Researcher: The target is small ribosomal subunit protein bS20 from Bacteria division WOR-3.

Target sequence: MLAKKSISSLKRERQNKRRRVRNRSRRAALKTALKRFQTVKSKAEAEKLLDDVQSTIDRSARHNIIHRNTARRLKSRIAREVAQLH

Starting minibinder: DIYELLERAREGDLNALLQFVFAIIDLAEEEDDKEEPDEEIIDELDEIIDAGAKAAKALAAGGSGSEEAREFYEDMLEVLEQLENFQRRLAARQ

In silico complex, binder last:
């Protein structure tokens, strides 16, 4: 006999019972992203970061992670914020 | 640590929220490129995306910052909602 729980309850229970396994590759990617954003101190560094961020956004749209319209709006916002750093 | 970023984002740190979202995008893309995505990572993505979306929604509704900050939170919420859909597609491959 199978006891059935709601999807959200079952997911939460499974996650609670398992220790979250942190992938070393995932931690390395997160650490790299943190370094990029935390070390920006000049306009020249911000412009290089802008290129990397815009490439990430474009790639995510190509992989269908986000919609193209969302990608365009986000790129425009990031470019505007970098331009304001002078 | 992604959970530290989430906590700072909950406190209204716009840069932390942006870093959080880009870290999720990178992680999701990496899993999508794998021949056999890691079920534990996909399950964790579900949890962190949900937490981020709730945080962005609360910050957008809270009226704690400028209209520019609110628009930023709404943009991040939209991205996180699209990431939810993508995570479901990754999970369906399992």
């Amino acid at each position: 006999m199978l006891a059935k729980k709601s999807i959200s309850s079952l997911k939460r229970e499974r996650q609670n019972k398992r220790r979250r396994v942190r992938n070393r590759s995932r931690r390395a990617a997160l650490k790299t992203a943190l370094k990029r954003f935390q070390t920006v101190k000049s306009k020249a560094e911000a412009e290089k970061l802008l290129d990397d961020v815009q490439s990430t956004i474009d790639r995510s749209a190509r992989h269908n992670i986000i919609h193209r319209n969302t990608a365009r709006r986000l790129k425009s916002r990031i470019a505007r914020e970098v331009a304001q750093l002078h | 640590d992604i959970y530290e970023l989430l906590e700072r984002a909950r406190e209204g740190d716009l840069n932390a929220l942006l870093q959080f979202v880009f870290a999720i995008i990178d992680l999701a893309e990496e899993e999508d490129d794998k021949e056999e995505p890691d079920e534990e990572i996909i399950d964790e993505l579900d949890e962190i995306i949900d937490a981020g979306a709730k945080a962005a929604k609360a910050l957008a509704a809270g009226g704690s910052g400028s209209e520019e900050a609110r628009e930023f939170y709404e943009d991040m919420l939209e991205v996180l909602e699209q990431l939810e859909n993508f995570q479901r597609r990754l999970a369906a491959r399992q």

Every structure and outcome here is predicted, and none rests on a binding measurement.

What does the binder swap E47->K do?

Modeller: The modelled interface deteriorates. E47, on binder helix 3, has no steady target contact, yet with lysine the binder cannot be placed reliably. The arginine- and lysine-rich target may repel the added positive charge. The starting design remains the template, the best design so far.

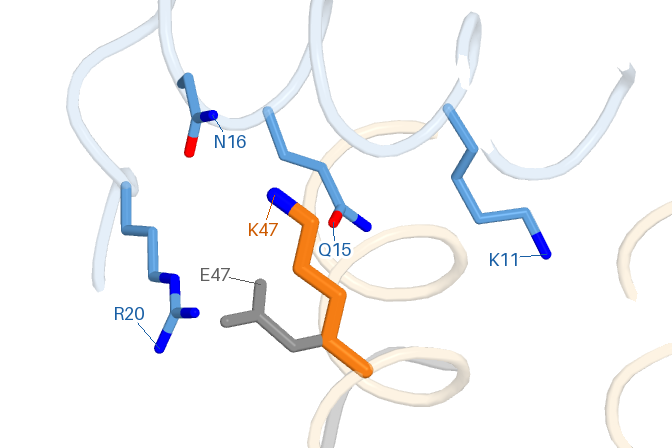
E47->K laid onto the earlier pose, with the old side chain gray, the new one orange and target K11, Q15, N16 and R20 blue. The close-ups each come from a single predicted structure, whose polar contacts are dashed; the text follows the consensus of the predictions, so the two can differ.

Researcher: What about L14->R together with D75->E?

Modeller: This candidate is superior by the score and becomes the template. On helix 2, L14 has no lasting partner, whereas R14 forms a salt bridge with target E81, despite lying near positive target R77. On helix 4, D75 bridges target R73 and R77, while E75 keeps only R77.

The pose also shifts. Binder F22 gains packing against target L74, while binder Q19, E29 and E71 lose contact with target L34, H63 and R77, respectively. Neither swap can take sole credit.

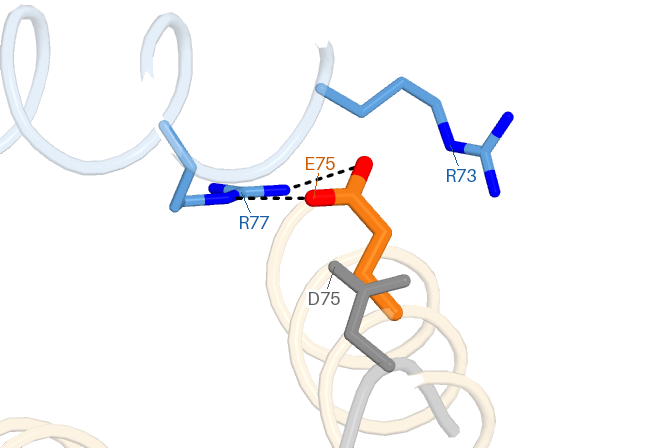
D75->E with target R73 and R77.

Researcher: And Q19->K, on helix 2?

Modeller: It is predicted to weaken binding greatly. Q19 now rests against target F37, and lysine leaves the binding arrangement uncertain. A charge may be harder to accommodate there than a neutral amide.

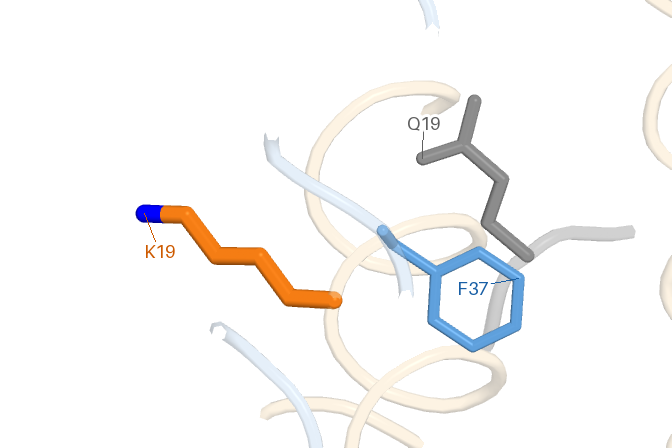
Q19->K laid onto the earlier pose, with target F37.

Researcher: How does neighbouring L18->M fare?

Modeller: The modelled interface deteriorates sharply. L18 packs against target I78, but the methionine candidate has no dependable placement. Branched leucine probably fits this hydrophobic spot better than a longer, more flexible chain.

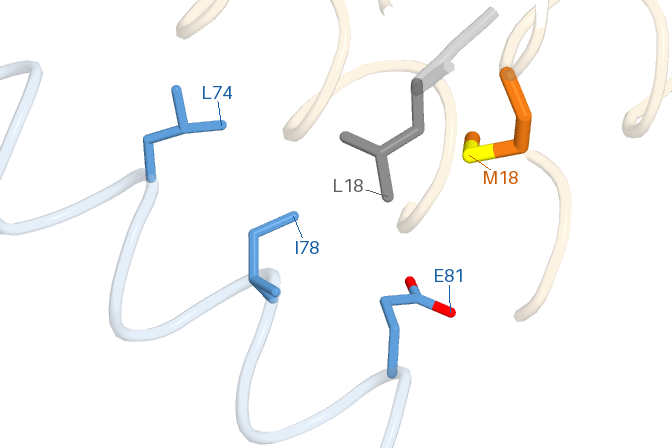
L18->M laid onto the earlier pose, with target L74, I78 and E81.

Researcher: What happens with E75->N?

Modeller: The candidate is far inferior by the score. Asparagine cannot reproduce glutamate's salt bridge to target R77, and no reliable complex emerges. Both aspartate and glutamate make that bridge, which suggests the negative charge matters.

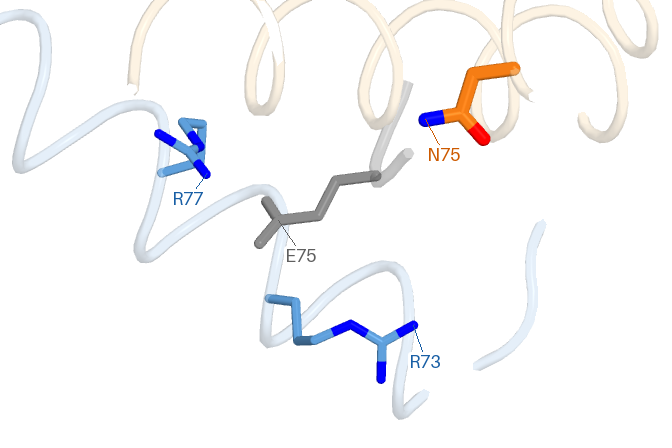
E75->N laid onto the earlier pose, with target R73 and R77.

Researcher: And E68->G, also on helix 4?

Modeller: Predicted binding weakens severely. E68 pairs with target R77, although it sits near negative target E81. With glycine, the binder's position is unresolved. Losing the salt bridge could be responsible, as could glycine's tendency to loosen helices.

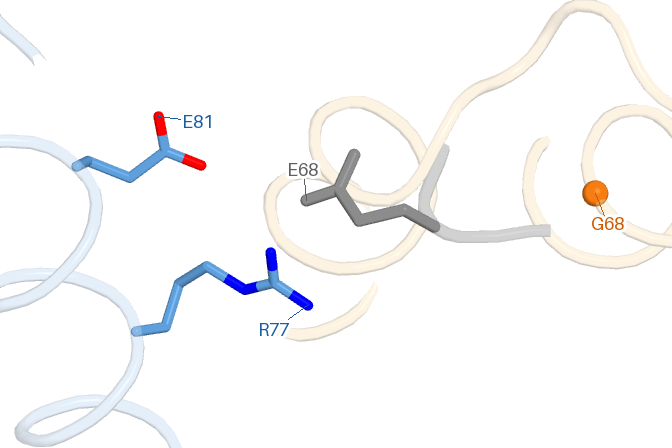
E68->G laid onto the earlier pose, with target R77 and E81.

Researcher: What comes of combining E47->W and Q82->M?

Modeller: By the score, the pair is far inferior, and it yields no trustworthy pose. E47 has no steady partner, but Q82, on helix 4, lies against target I66, H67 and T70 and hydrogen-bonds to the H67 backbone and to T70. Methionine lacks the amide for those bonds. That is a plausible cause, though the bulky tryptophan may contribute.

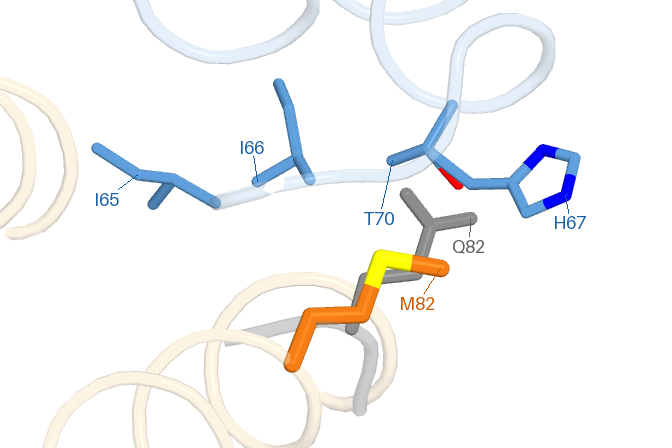
Q82->M with target I65, I66, H67 and T70.

Researcher: How about F86->S, a turn further along?

Modeller: The modelled interface deteriorates greatly. F86 leans on I65 in a target loop, and with serine the docking becomes uncertain. A small polar group presumably cannot replace the ring's hydrophobic packing.

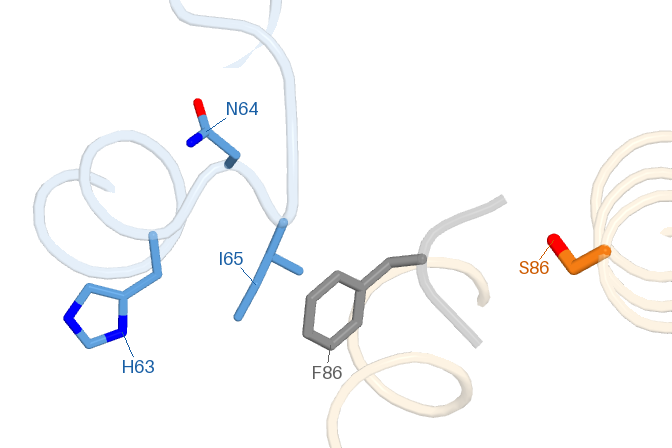
F86->S laid onto the earlier pose, with target H63, N64 and I65.

Researcher: What does E29->L do on helix 2?

Modeller: It is predicted to strengthen binding, and it joins the template. E29 touches target R59, S60 and I65, with a salt bridge to R59 and a hydrogen bond to the S60 backbone. Leucine gives up those polar bonds but keeps the packing and extends it to target T56 and H63. Elsewhere, binder D32 gains a hydrogen bond to target H63, and binder E78 packs against target T70. Broader nonpolar contact seems worth more here than the charge pair.

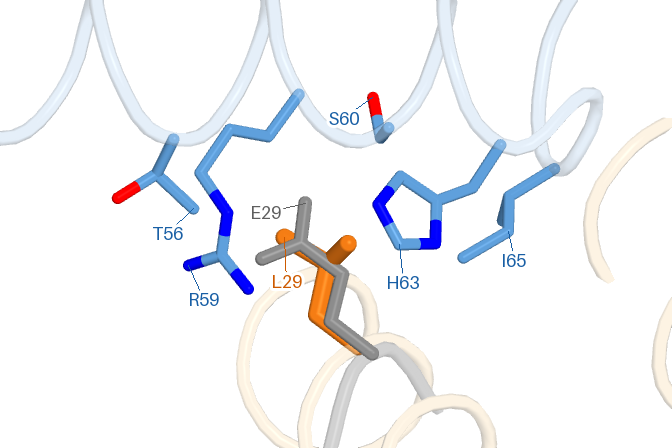
E29->L with target T56, R59, S60, H63 and I65.

Researcher: And E47->S?

Modeller: The score is about level, so the template stays. E47 now has a salt bridge to target R26, while serine makes no stable contact. The bridge appears dispensable, and the earlier lysine result may reflect adding a positive charge more than losing a negative one.

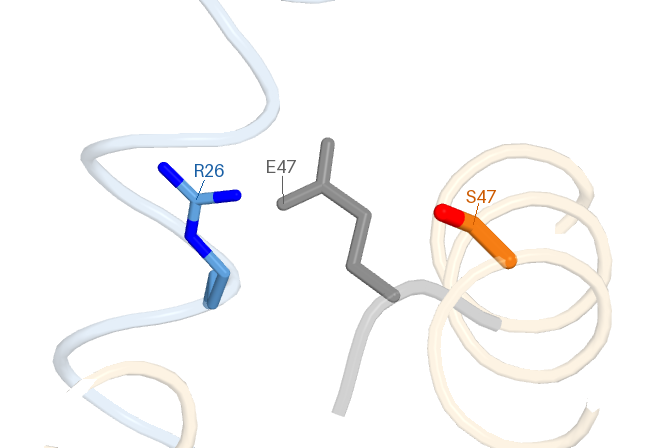
E47->S with target R26.

Researcher: What about E39->D, also on helix 3?

Modeller: Predicted binding is essentially unchanged, and the swap is not kept. E39 forms a salt bridge with target R18 that the shorter aspartate loses, apparently at little cost.

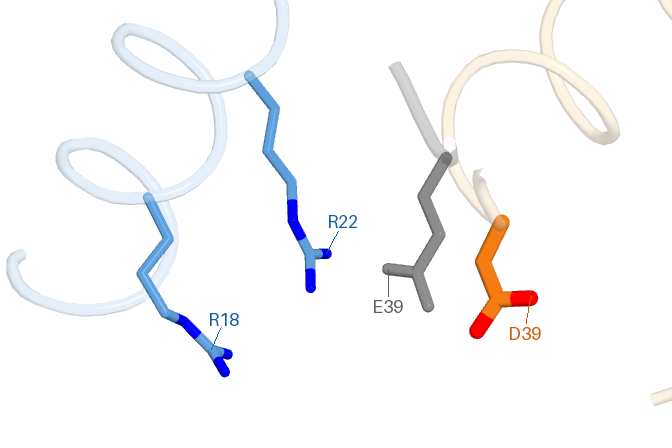
E39->D with target R18 and R22.

Researcher: How does N15->F turn out?

Modeller: The modelled interface improves, making this candidate the template. N15, on helix 2, has no consistent contact, whereas phenylalanine settles against target V40, V82 and L85. The ring probably helps by covering a hydrophobic patch that the small amide leaves unused.

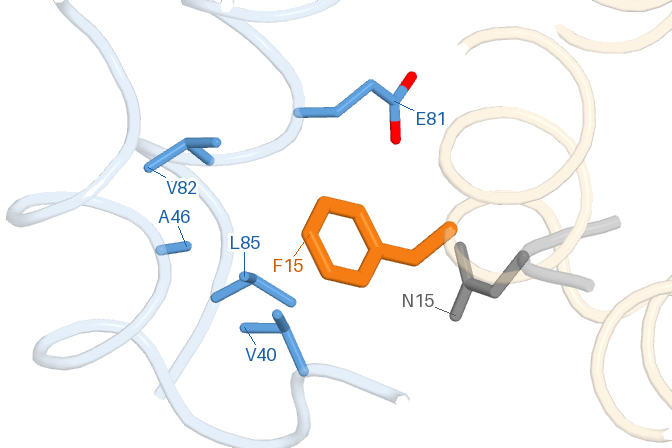
N15->F with target V40, A46, E81, V82 and L85.

Researcher: And E40->D, on helix 3?

Modeller: It is comparable by the score and is not carried forward. E40 lacks a steady partner, while aspartate forms salt bridges with target R22 and R26 and packs against R26. Binder E44 also meets target L30. The contacts do not explain why these additions bring no gain.

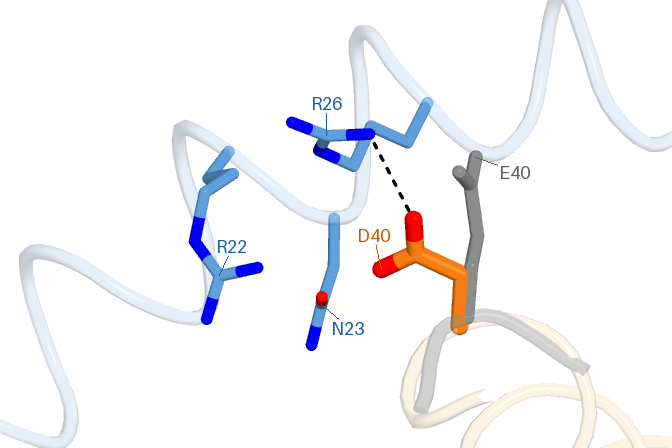
E40->D with target R22, N23 and R26, the old binder laid onto the new pose.

Researcher: What follows from L27->I, on helix 2?

Modeller: The modelled interface is about as good as before, so L27 stays. Leucine has no regular contact, and isoleucine only grazes target L30. Binder Y3, D43 and E44 gain packing against target R27, R26 and L30, respectively, without evident benefit.

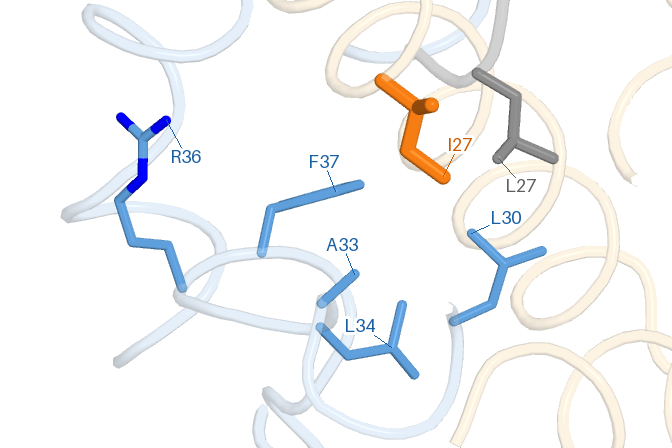
L27->I with target L30, A33, L34, R36 and F37.

Researcher: And E30->K, on the same helix?

Modeller: Predicted binding holds steady, and the template is retained. A salt bridge to target R36 gives way to a hydrogen bond with the backbone of target A33. Binder Y3, L5 and A23 also pick up target R27, Q38 and L34, respectively, which may offset the loss.

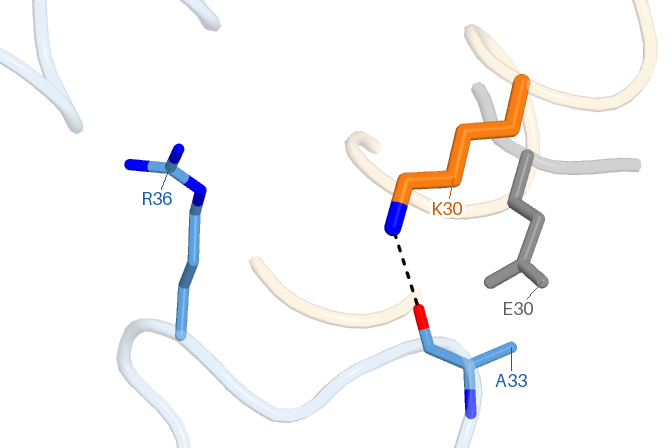
E30->K with target A33 and R36.

Researcher: What does E39->T do?

Modeller: This candidate roughly ties by the score and is set aside. In the current template E39 has no persistent target contact, and threonine adds none. New packing of binder Y3 against target R27 and binder E44 against target L30 makes no apparent difference.

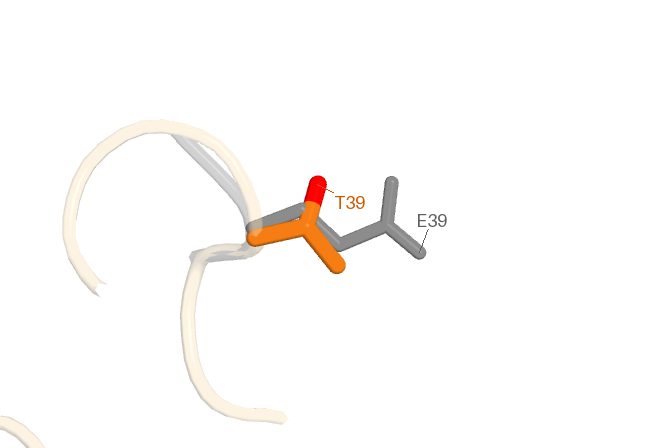
E39->T with the old binder laid onto the new pose and no target residue close enough to draw.

Researcher: How about D32->L with E75->Q?

Modeller: Together they are predicted to weaken binding drastically, leaving no credible pose. Leucine cannot make the hydrogen bond from D32, on helix 2, to target H63, and glutamine lacks the charge that pairs E75 with target R77. This fits the E75->N result, but the effects of the two swaps cannot be separated.

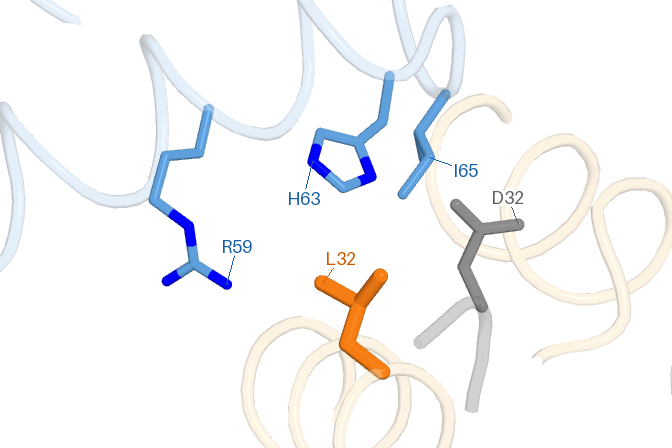
D32->L laid onto the earlier pose, with target R59, H63 and I65.

Researcher: Which design is best overall?

Modeller: The template carrying L14->R, N15->F, E29->L and D75->E. It is far superior to the start by the score, and its interface is confidently predicted.

Final sequence: DIYELLERAREGDRFALLQFVFAIIDLALEEDDKEEPDEEIIDELDEIIDAGAKAAKALAAGGSGSEEAREFYEEMLEVLEQLENFQRRLAARQ

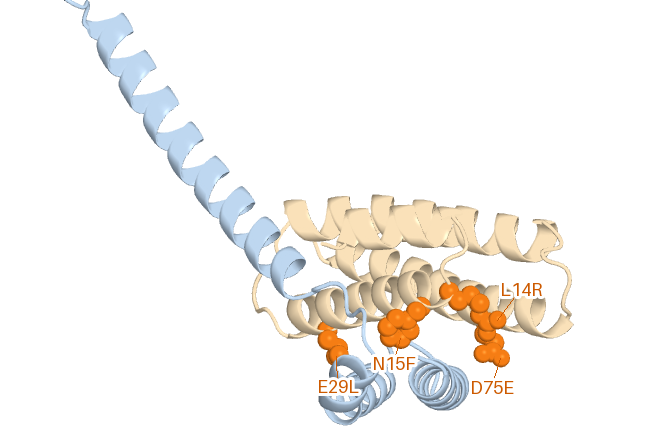
The final complex, with the target pale blue, the binder pale orange and side chains that differ from the start as orange spheres.

Researcher: What does this target want from a binder?

Modeller: The predictions favor an interface carried by binder helices 2 and 4. On helix 2, they favor well-fitted hydrophobic side chains: F15 against target V40, V82 and L85, L18 against target I78, and L29 against the target stretch from T56 to I65. Neutral Q19 ends up hydrogen-bonded to the backbone of target V40.

On helix 4, they favor acidic residues at 68 and 75 facing target R77, and a large nonpolar group such as F86 against target I65. Binder R14, D32 and Q82 supply polar links that seem worth keeping, though none is changed alone.

The swaps to avoid are lysine at 19 or 47, methionine at 18, glycine at 68, a neutral amide at 75 and serine at 86. Adding or removing salt bridges along helix 3 makes little predicted difference.